Designing a minibinder against a Prosthecobacter SRPBCC domain protein

The target is a ligand-binding SRPBCC domain-containing protein from Prosthecobacter.

Target sequence: MHLREFRQSQVLPIPLEQAWAFFSNPANLNDITPPDMRFQTLGGDVSPVHPGQLIWYRLQLAPFIYRTWVTEIKHVVPGSYFLDEQRFGPYKLWHHRHSFRALSDTSTEMTDHVVYALPFWPFSEIVHALYVQPMHEKVFHYRQQELVKRFGS

Starting binder sequence: SRLRIIIEILKELIKIVKKIIKYIKENSDEGDQEAEDMITMLGTLLVILKRFLKKTEKELEQQ

All structures here are computed, so every effect on binding is a prediction and not a measurement.

1. What happens when the starting binder takes alanine in place of Glu34, asparagine in place of Asp37 and methionine in place of Leu45? Predicted binding is weaker. The replacements remove two negative charges from the binder's second helix and make one hydrophobic side chain more flexible. Neither design settles into a reliable position on the target, so contacts cannot explain the difference. The starting sequence remains the parent, the design on which further replacements are made.

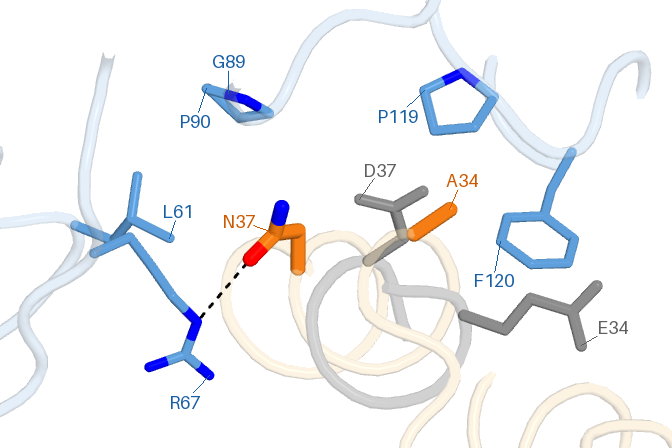
Binder replacements Asn37 and Ala34 near target Arg67, Pro119 and Phe120, with old side chains in gray, new ones in orange and target residues in blue. Each close-up shows one of several predicted models, with close polar atoms joined by dashes; some don't hold up in repeat predictions, and the text doesn't count them.

2. How does the binder fare with serine in place of Asp32, glutamate in place of Gln33 and leucine in place of Thr44? Predicted binding is much stronger, and this design becomes the parent. A well-defined complex now appears, with Leu44 on the second helix resting against the target's Val127 and Tyr131. Glu33 lies against target Phe88, while Ser32, in a loop, makes no lasting contact. Trading a small polar side chain for leucine plausibly suits the hydrophobic patch, but the three replacements arrive together and share the credit.

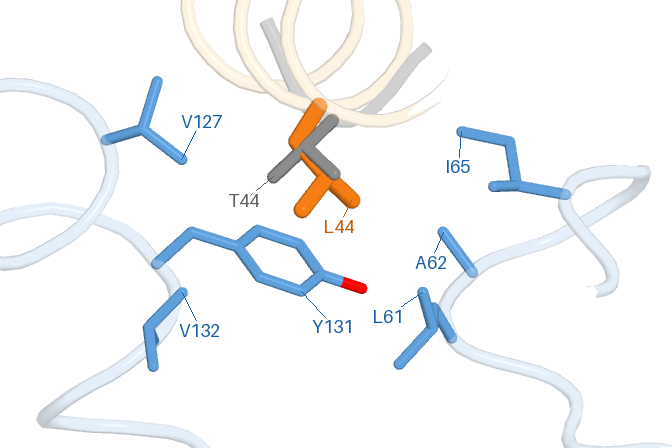
Leucine in place of binder Thr44, with target Leu61, Val127, Tyr131 and Val132.

3. What follows from aspartate in place of Glu34, phenylalanine in place of Glu36 and methionine in place of Ile48? The design scores far below the parent and is set aside. In the parent, Glu34 grazes target Phe120, the backbone of Glu36 hydrogen-bonds to target Arg67, and Ile48 sits against target Val127, Leu130 and Tyr131. The new design has no dependable binding position. A bulky ring beside the arginine or a looser fit at position 48 could be responsible.

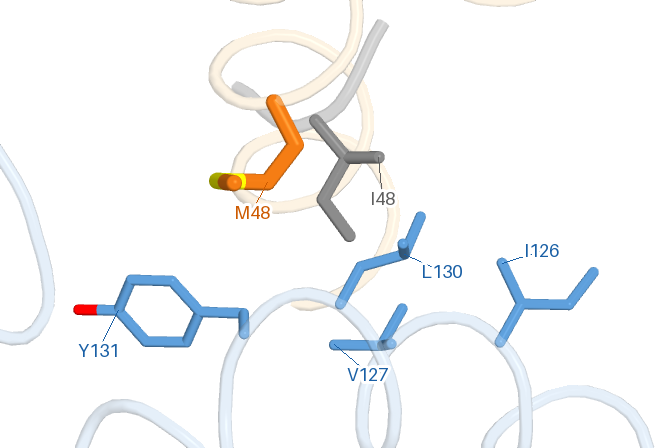
Methionine in place of binder Ile48, with target Ile126, Val127, Leu130 and Tyr131.

4. Does it matter if the binder has isoleucine in place of Leu44? It does: the replacement is expected to reduce affinity, and leucine stays. Isoleucine still meets the target's Val127 and Tyr131, but binder Ile48, one helical turn away, loses touch with Val127. The two isomers differ in where they branch, which suggests that shape matters here as well as hydrophobicity.

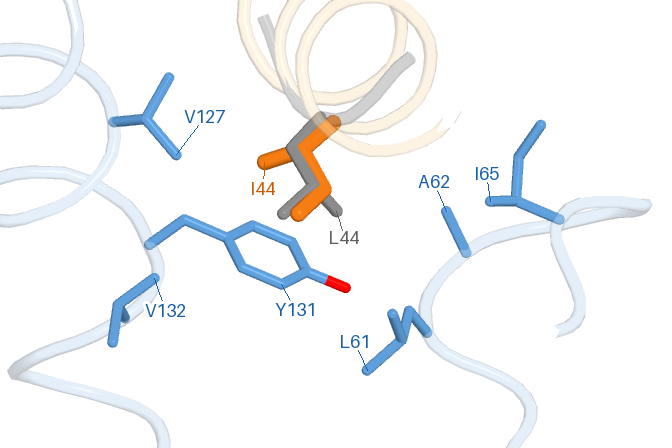
Isoleucine in place of binder Leu44, with target Leu61, Val127 and Tyr131.

5. What about isoleucine in place of Glu33, leucine in place of Met41 and proline in place of Val47? The combination is predicted to be strongly deleterious, and the parent stands. Ile33 keeps the contact with target Phe88, and Leu41 keeps target Phe120, Ser124 and Val127 but misses Pro119. Although binder Leu44 picks up target Leu61, positions 47, 48 and 51 all lose target Tyr131, and Ile48 also loses Val127. Proline cannot donate a backbone hydrogen bond and tends to bend a helix, making it a likely, though unproven, cause.

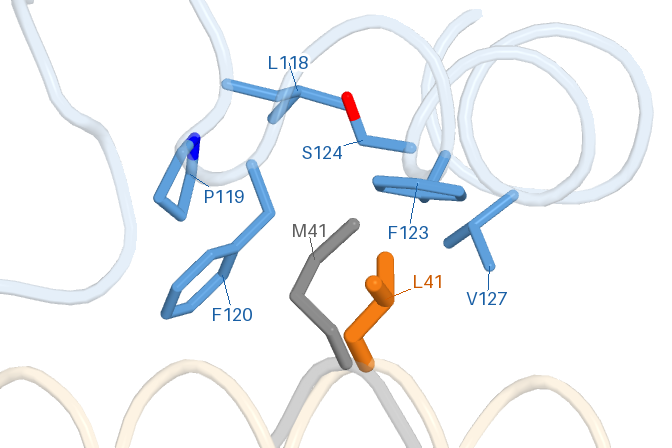
Leucine in place of binder Met41, with target Pro119, Phe120, Ser124 and Val127.

6. What does valine in place of Ile24 do? It is predicted to be neutral and is not kept. This position is on the binder's first helix, and neither side chain makes a steady contact with the target.

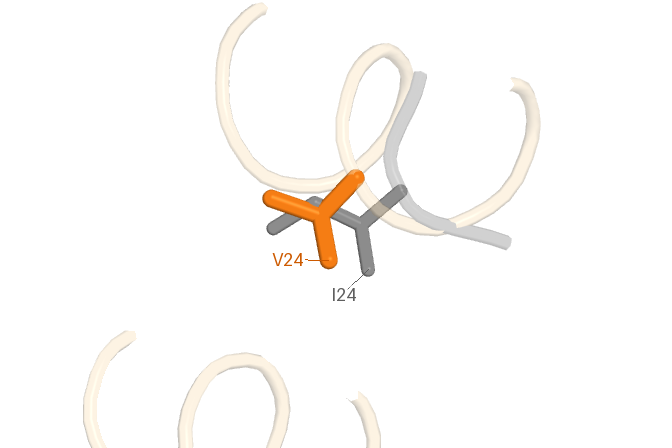
Valine in place of binder Ile24, with no target residue close enough to be drawn.

7. How does the design rank with alanine in place of Glu36, methionine in place of Leu44 and glycine in place of Leu45? It scores about level with the parent, which is retained. Ala36 preserves the backbone hydrogen bond to target Arg67 and also rests against that residue. Met44 adds target Leu61 and Val132 to Val127 and Tyr131, whereas Gly45 gives up leucine's faint contact with target Ile126 and Val127. Binder Thr40 trades its packing against Arg67 for target Leu61 and Ile65, and binder Val47 reaches target Pro63. Gains and losses may be cancelling.

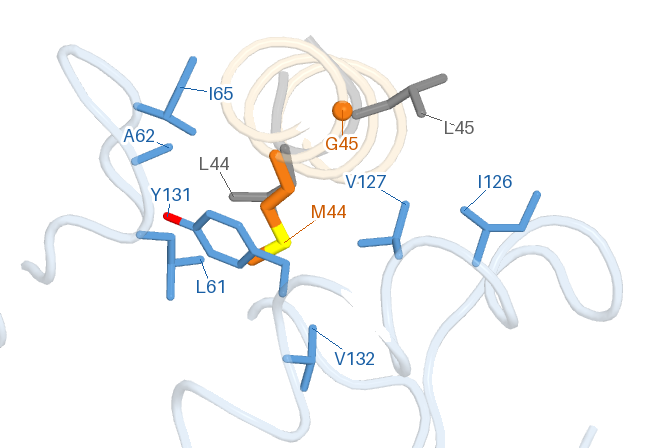
Methionine and glycine in place of binder Leu44 and Leu45, with target Leu61, Ile126, Val127, Tyr131 and Val132.

8. What is the effect of phenylalanine in place of Leu45? This replacement is expected to enhance affinity, and the design becomes the parent. Where leucine only brushes the target's Ile126 and Val127, the larger ring lies against Phe123 and Ile126, and binder Leu42 also gains Phe123. The aromatic side chain probably covers hydrophobic surface that leucine leaves open. Binder Ile48 loses Val127, as it does in design 4, so that loss need not be costly in itself.

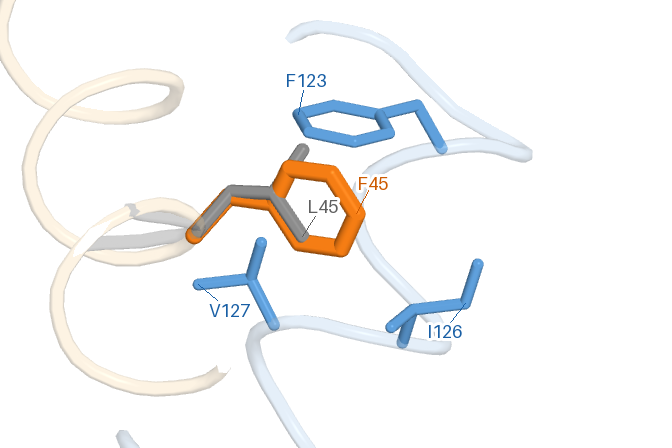
Phenylalanine in place of binder Leu45, with target Phe123, Ile126 and Val127.

9. Does reversing a charge, with arginine in place of Glu34, make a difference? Predicted binding is essentially unchanged, and glutamate stays. Either side chain only skims target Phe120, so the charge at this edge of the interface seems to matter little.

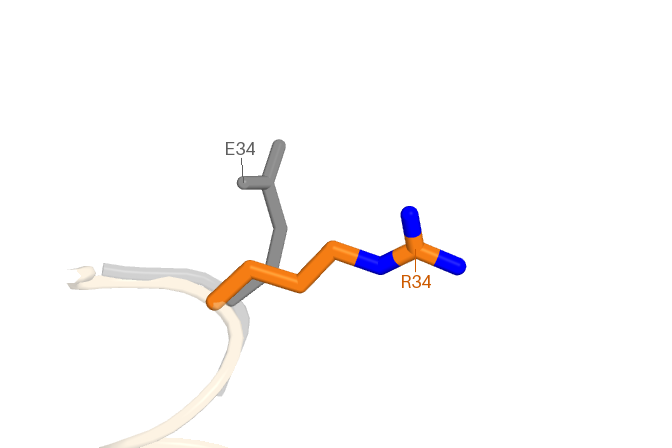
Arginine in place of binder Glu34, with no target residue near enough to be shown.

10. What if arginine in place of Glu34 comes with glutamine in place of Asp37 and valine in place of Ile39? The design is comparable to the parent by the score and is not adopted. Asp37 forms a salt bridge with target Arg67, while Gln37 instead hydrogen-bonds to the target backbone at Gly89 and Tyr91, keeping Pro119 and Phe120 and adding Pro90. Arg34 now leans on Phe120, and Val39 just reaches Arg67. Binder Glu33 gains a hydrogen bond to the Gly89 backbone, and binder Glu36 meets target Phe88. The new contacts may compensate for the lost salt bridge.

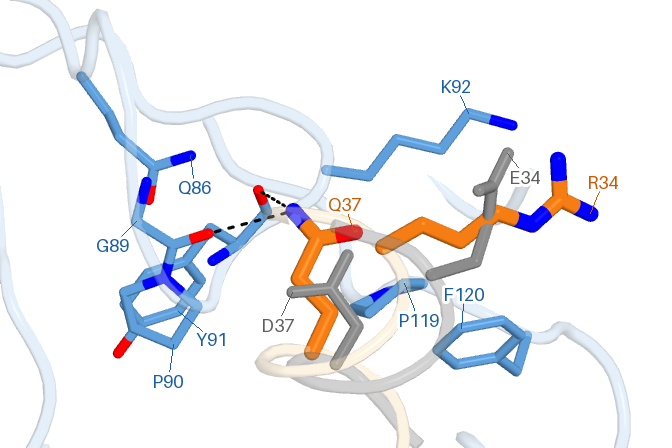
Glutamine and arginine in place of binder Asp37 and Glu34, with target Gly89, Pro90, Tyr91, Pro119 and Phe120.

11. How about isoleucine in place of Arg2? The predicted effect is neutral, and the parent is unchanged. At the beginning of the binder's first helix, neither the charged nor the hydrophobic side chain engages the target.

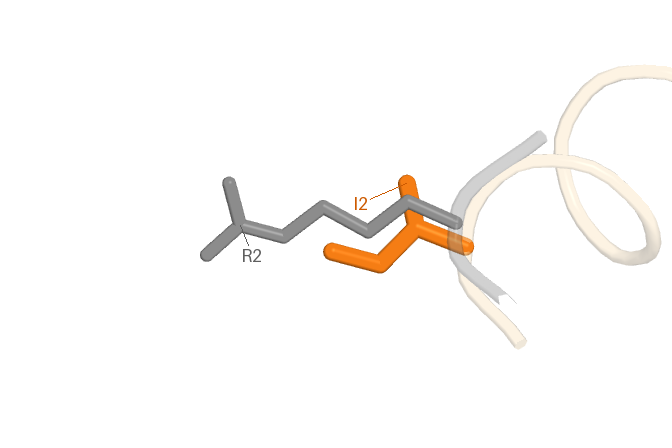
Isoleucine in place of binder Arg2, with no target residue within drawing range.

12. What does valine in place of Ile39 do on its own? It leaves predicted binding about where it was and is not carried forward. Although position 39 belongs to the binder's second helix, neither residue holds a contact with the target here.

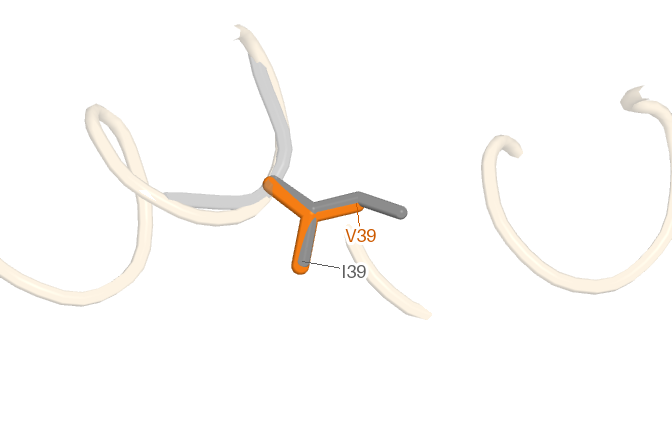
Valine in place of binder Ile39, with no target residue close enough to appear.

13. What comes of asparagine in place of Thr40, lysine in place of Leu44 and leucine in place of Val47? Predicted binding is far weaker, so the parent is kept. In the parent, Thr40 hydrogen-bonds to and lies against target Arg67, Leu44 covers target Val127 and Tyr131, and Val47 also meets Tyr131. The new design cannot be placed with confidence. Burying a lysine charge in a hydrophobic patch is a plausible cause, though the other replacements may contribute.

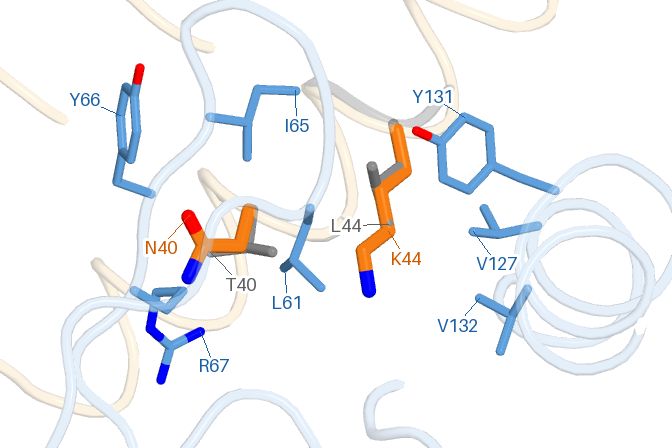
Lysine and asparagine in place of binder Leu44 and Thr40, laid onto the parent's pose, with target Arg67, Val127 and Tyr131.

14. And with aspartate in place of Glu36, glutamine in place of Thr40 and phenylalanine in place of Leu44? This design is far inferior by the score and is dropped. No reliable complex emerges, where the parent has Glu36 in a salt bridge with target Arg67, Thr40 bonded to the same arginine, and Leu44 against target Val127 and Tyr131. Aspartate may be too short, or glutamine and phenylalanine too large. As in design 13, positions 40 and 44 change together, so their effects cannot be separated.

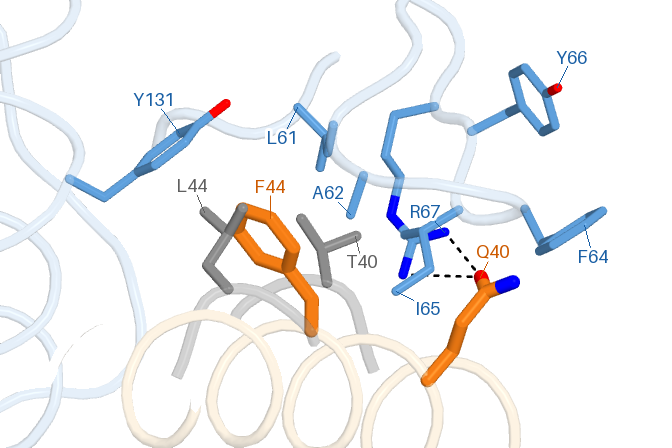
Phenylalanine and glutamine in place of binder Leu44 and Thr40, with target Leu61, Ile65, Arg67 and Tyr131.

15. What is expected from arginine in place of Glu8? The design scores about the same as the parent, which stays. The charge reversal falls on the binder's first helix, where neither residue has a persistent partner on the target.

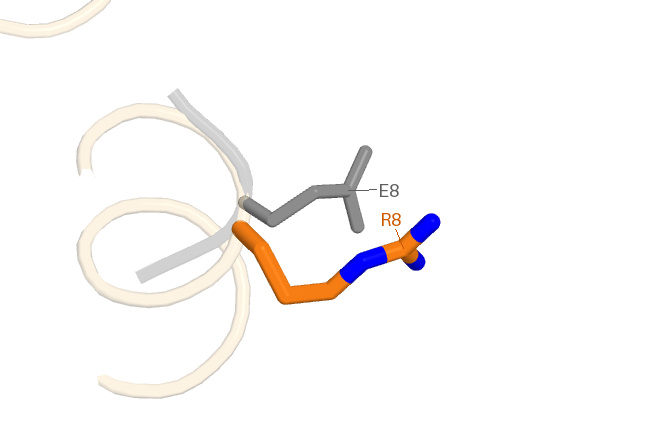
Arginine in place of binder Glu8, with no target residue near enough to be drawn.

16. Does asparagine in place of Gln62 change anything? No appreciable change in affinity is predicted, and glutamine remains. Both amides sit at the far end of the binder's second helix without a stable target contact.

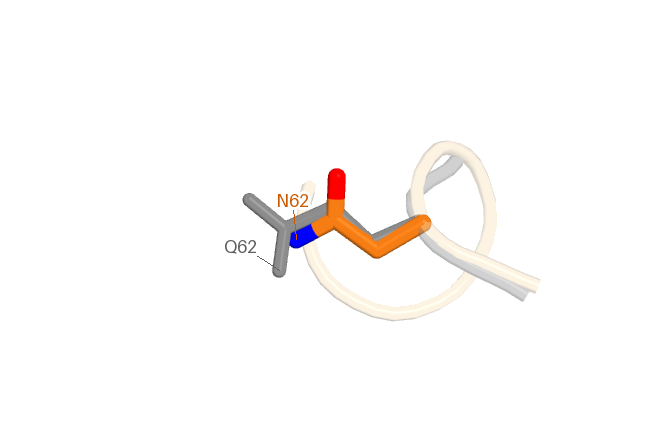
Asparagine in place of binder Gln62, with no target residue close enough to be shown.

17. What happens with tyrosine in place of Glu33, tyrosine in place of Met38 and leucine in place of Gly43? Together they are predicted to be neutral, and the parent stands. The tyrosines meet the same target residues as their predecessors, Phe88 and Phe120 respectively, and Leu43 firms up a marginal contact with target Ile65. Binder Met41 gains target Phe123 but loses Ser124, and binder Leu42 gains Phe120 as Asp37 loses it. Binder Thr40 no longer packs against Arg67. The added bulk seems to redistribute contacts without a net gain.

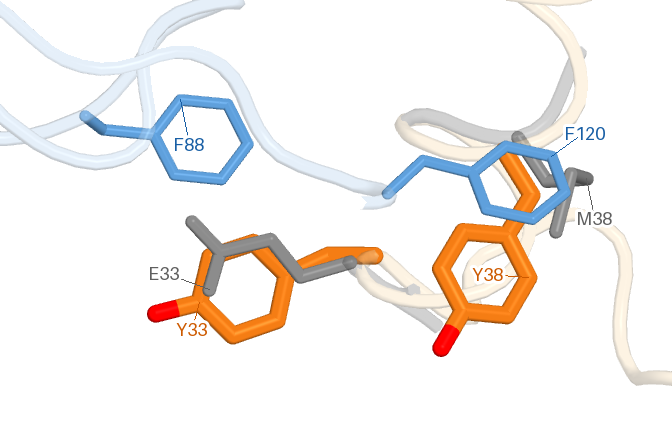
Tyrosines in place of binder Glu33 and Met38, with target Phe88 and Phe120.

The best design overall is design 8, which carries Ser32, Glu33, Leu44 and Phe45. It scores far above the start and has a confidently modeled interface.

Final binder sequence: SRLRIIIEILKELIKIVKKIIKYIKENSDEGSEEAEDMITMLGLFLVILKRFLKKTEKELEQQ

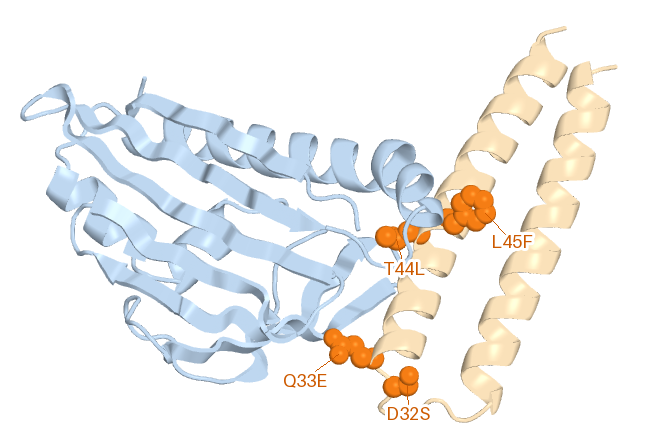
The whole final complex, with the target in pale blue, the binder in pale orange and side chains that differ from the start as orange spheres.

Against this target, the predictions favor one unbroken helix with a largely hydrophobic face. Binder Met41 spans the target's Leu118, Pro119, Phe120, Ser124 and Val127, with Met38 also on Phe120. Binder Leu42 and Phe45 cover target Phe123, and Phe45 also meets Ile126. Binder Leu44, Val47, Ile48 and Arg51 surround target Tyr131, while Ile48 and Phe52 meet Leu130. The clearest single preferences are phenylalanine over leucine at position 45 and leucine over isoleucine at 44, where methionine is tolerated in one combination.

At the polar end, the best model has binder Glu36, Asp37 and Thr40 holding target Arg67, with Glu33 against target Phe88. Designs with alanine at 36 or glutamine at 37 hold level, so neither acid appears indispensable. Single replacements at binder positions 2, 8, 24, 34, 39 and 62 make little predicted difference. The predictions argue against proline within the binding helix, lysine or phenylalanine at 44 alongside a replacement of Thr40, and phenylalanine at 36 with methionine at 48, although each of these warnings comes from a design with several replacements.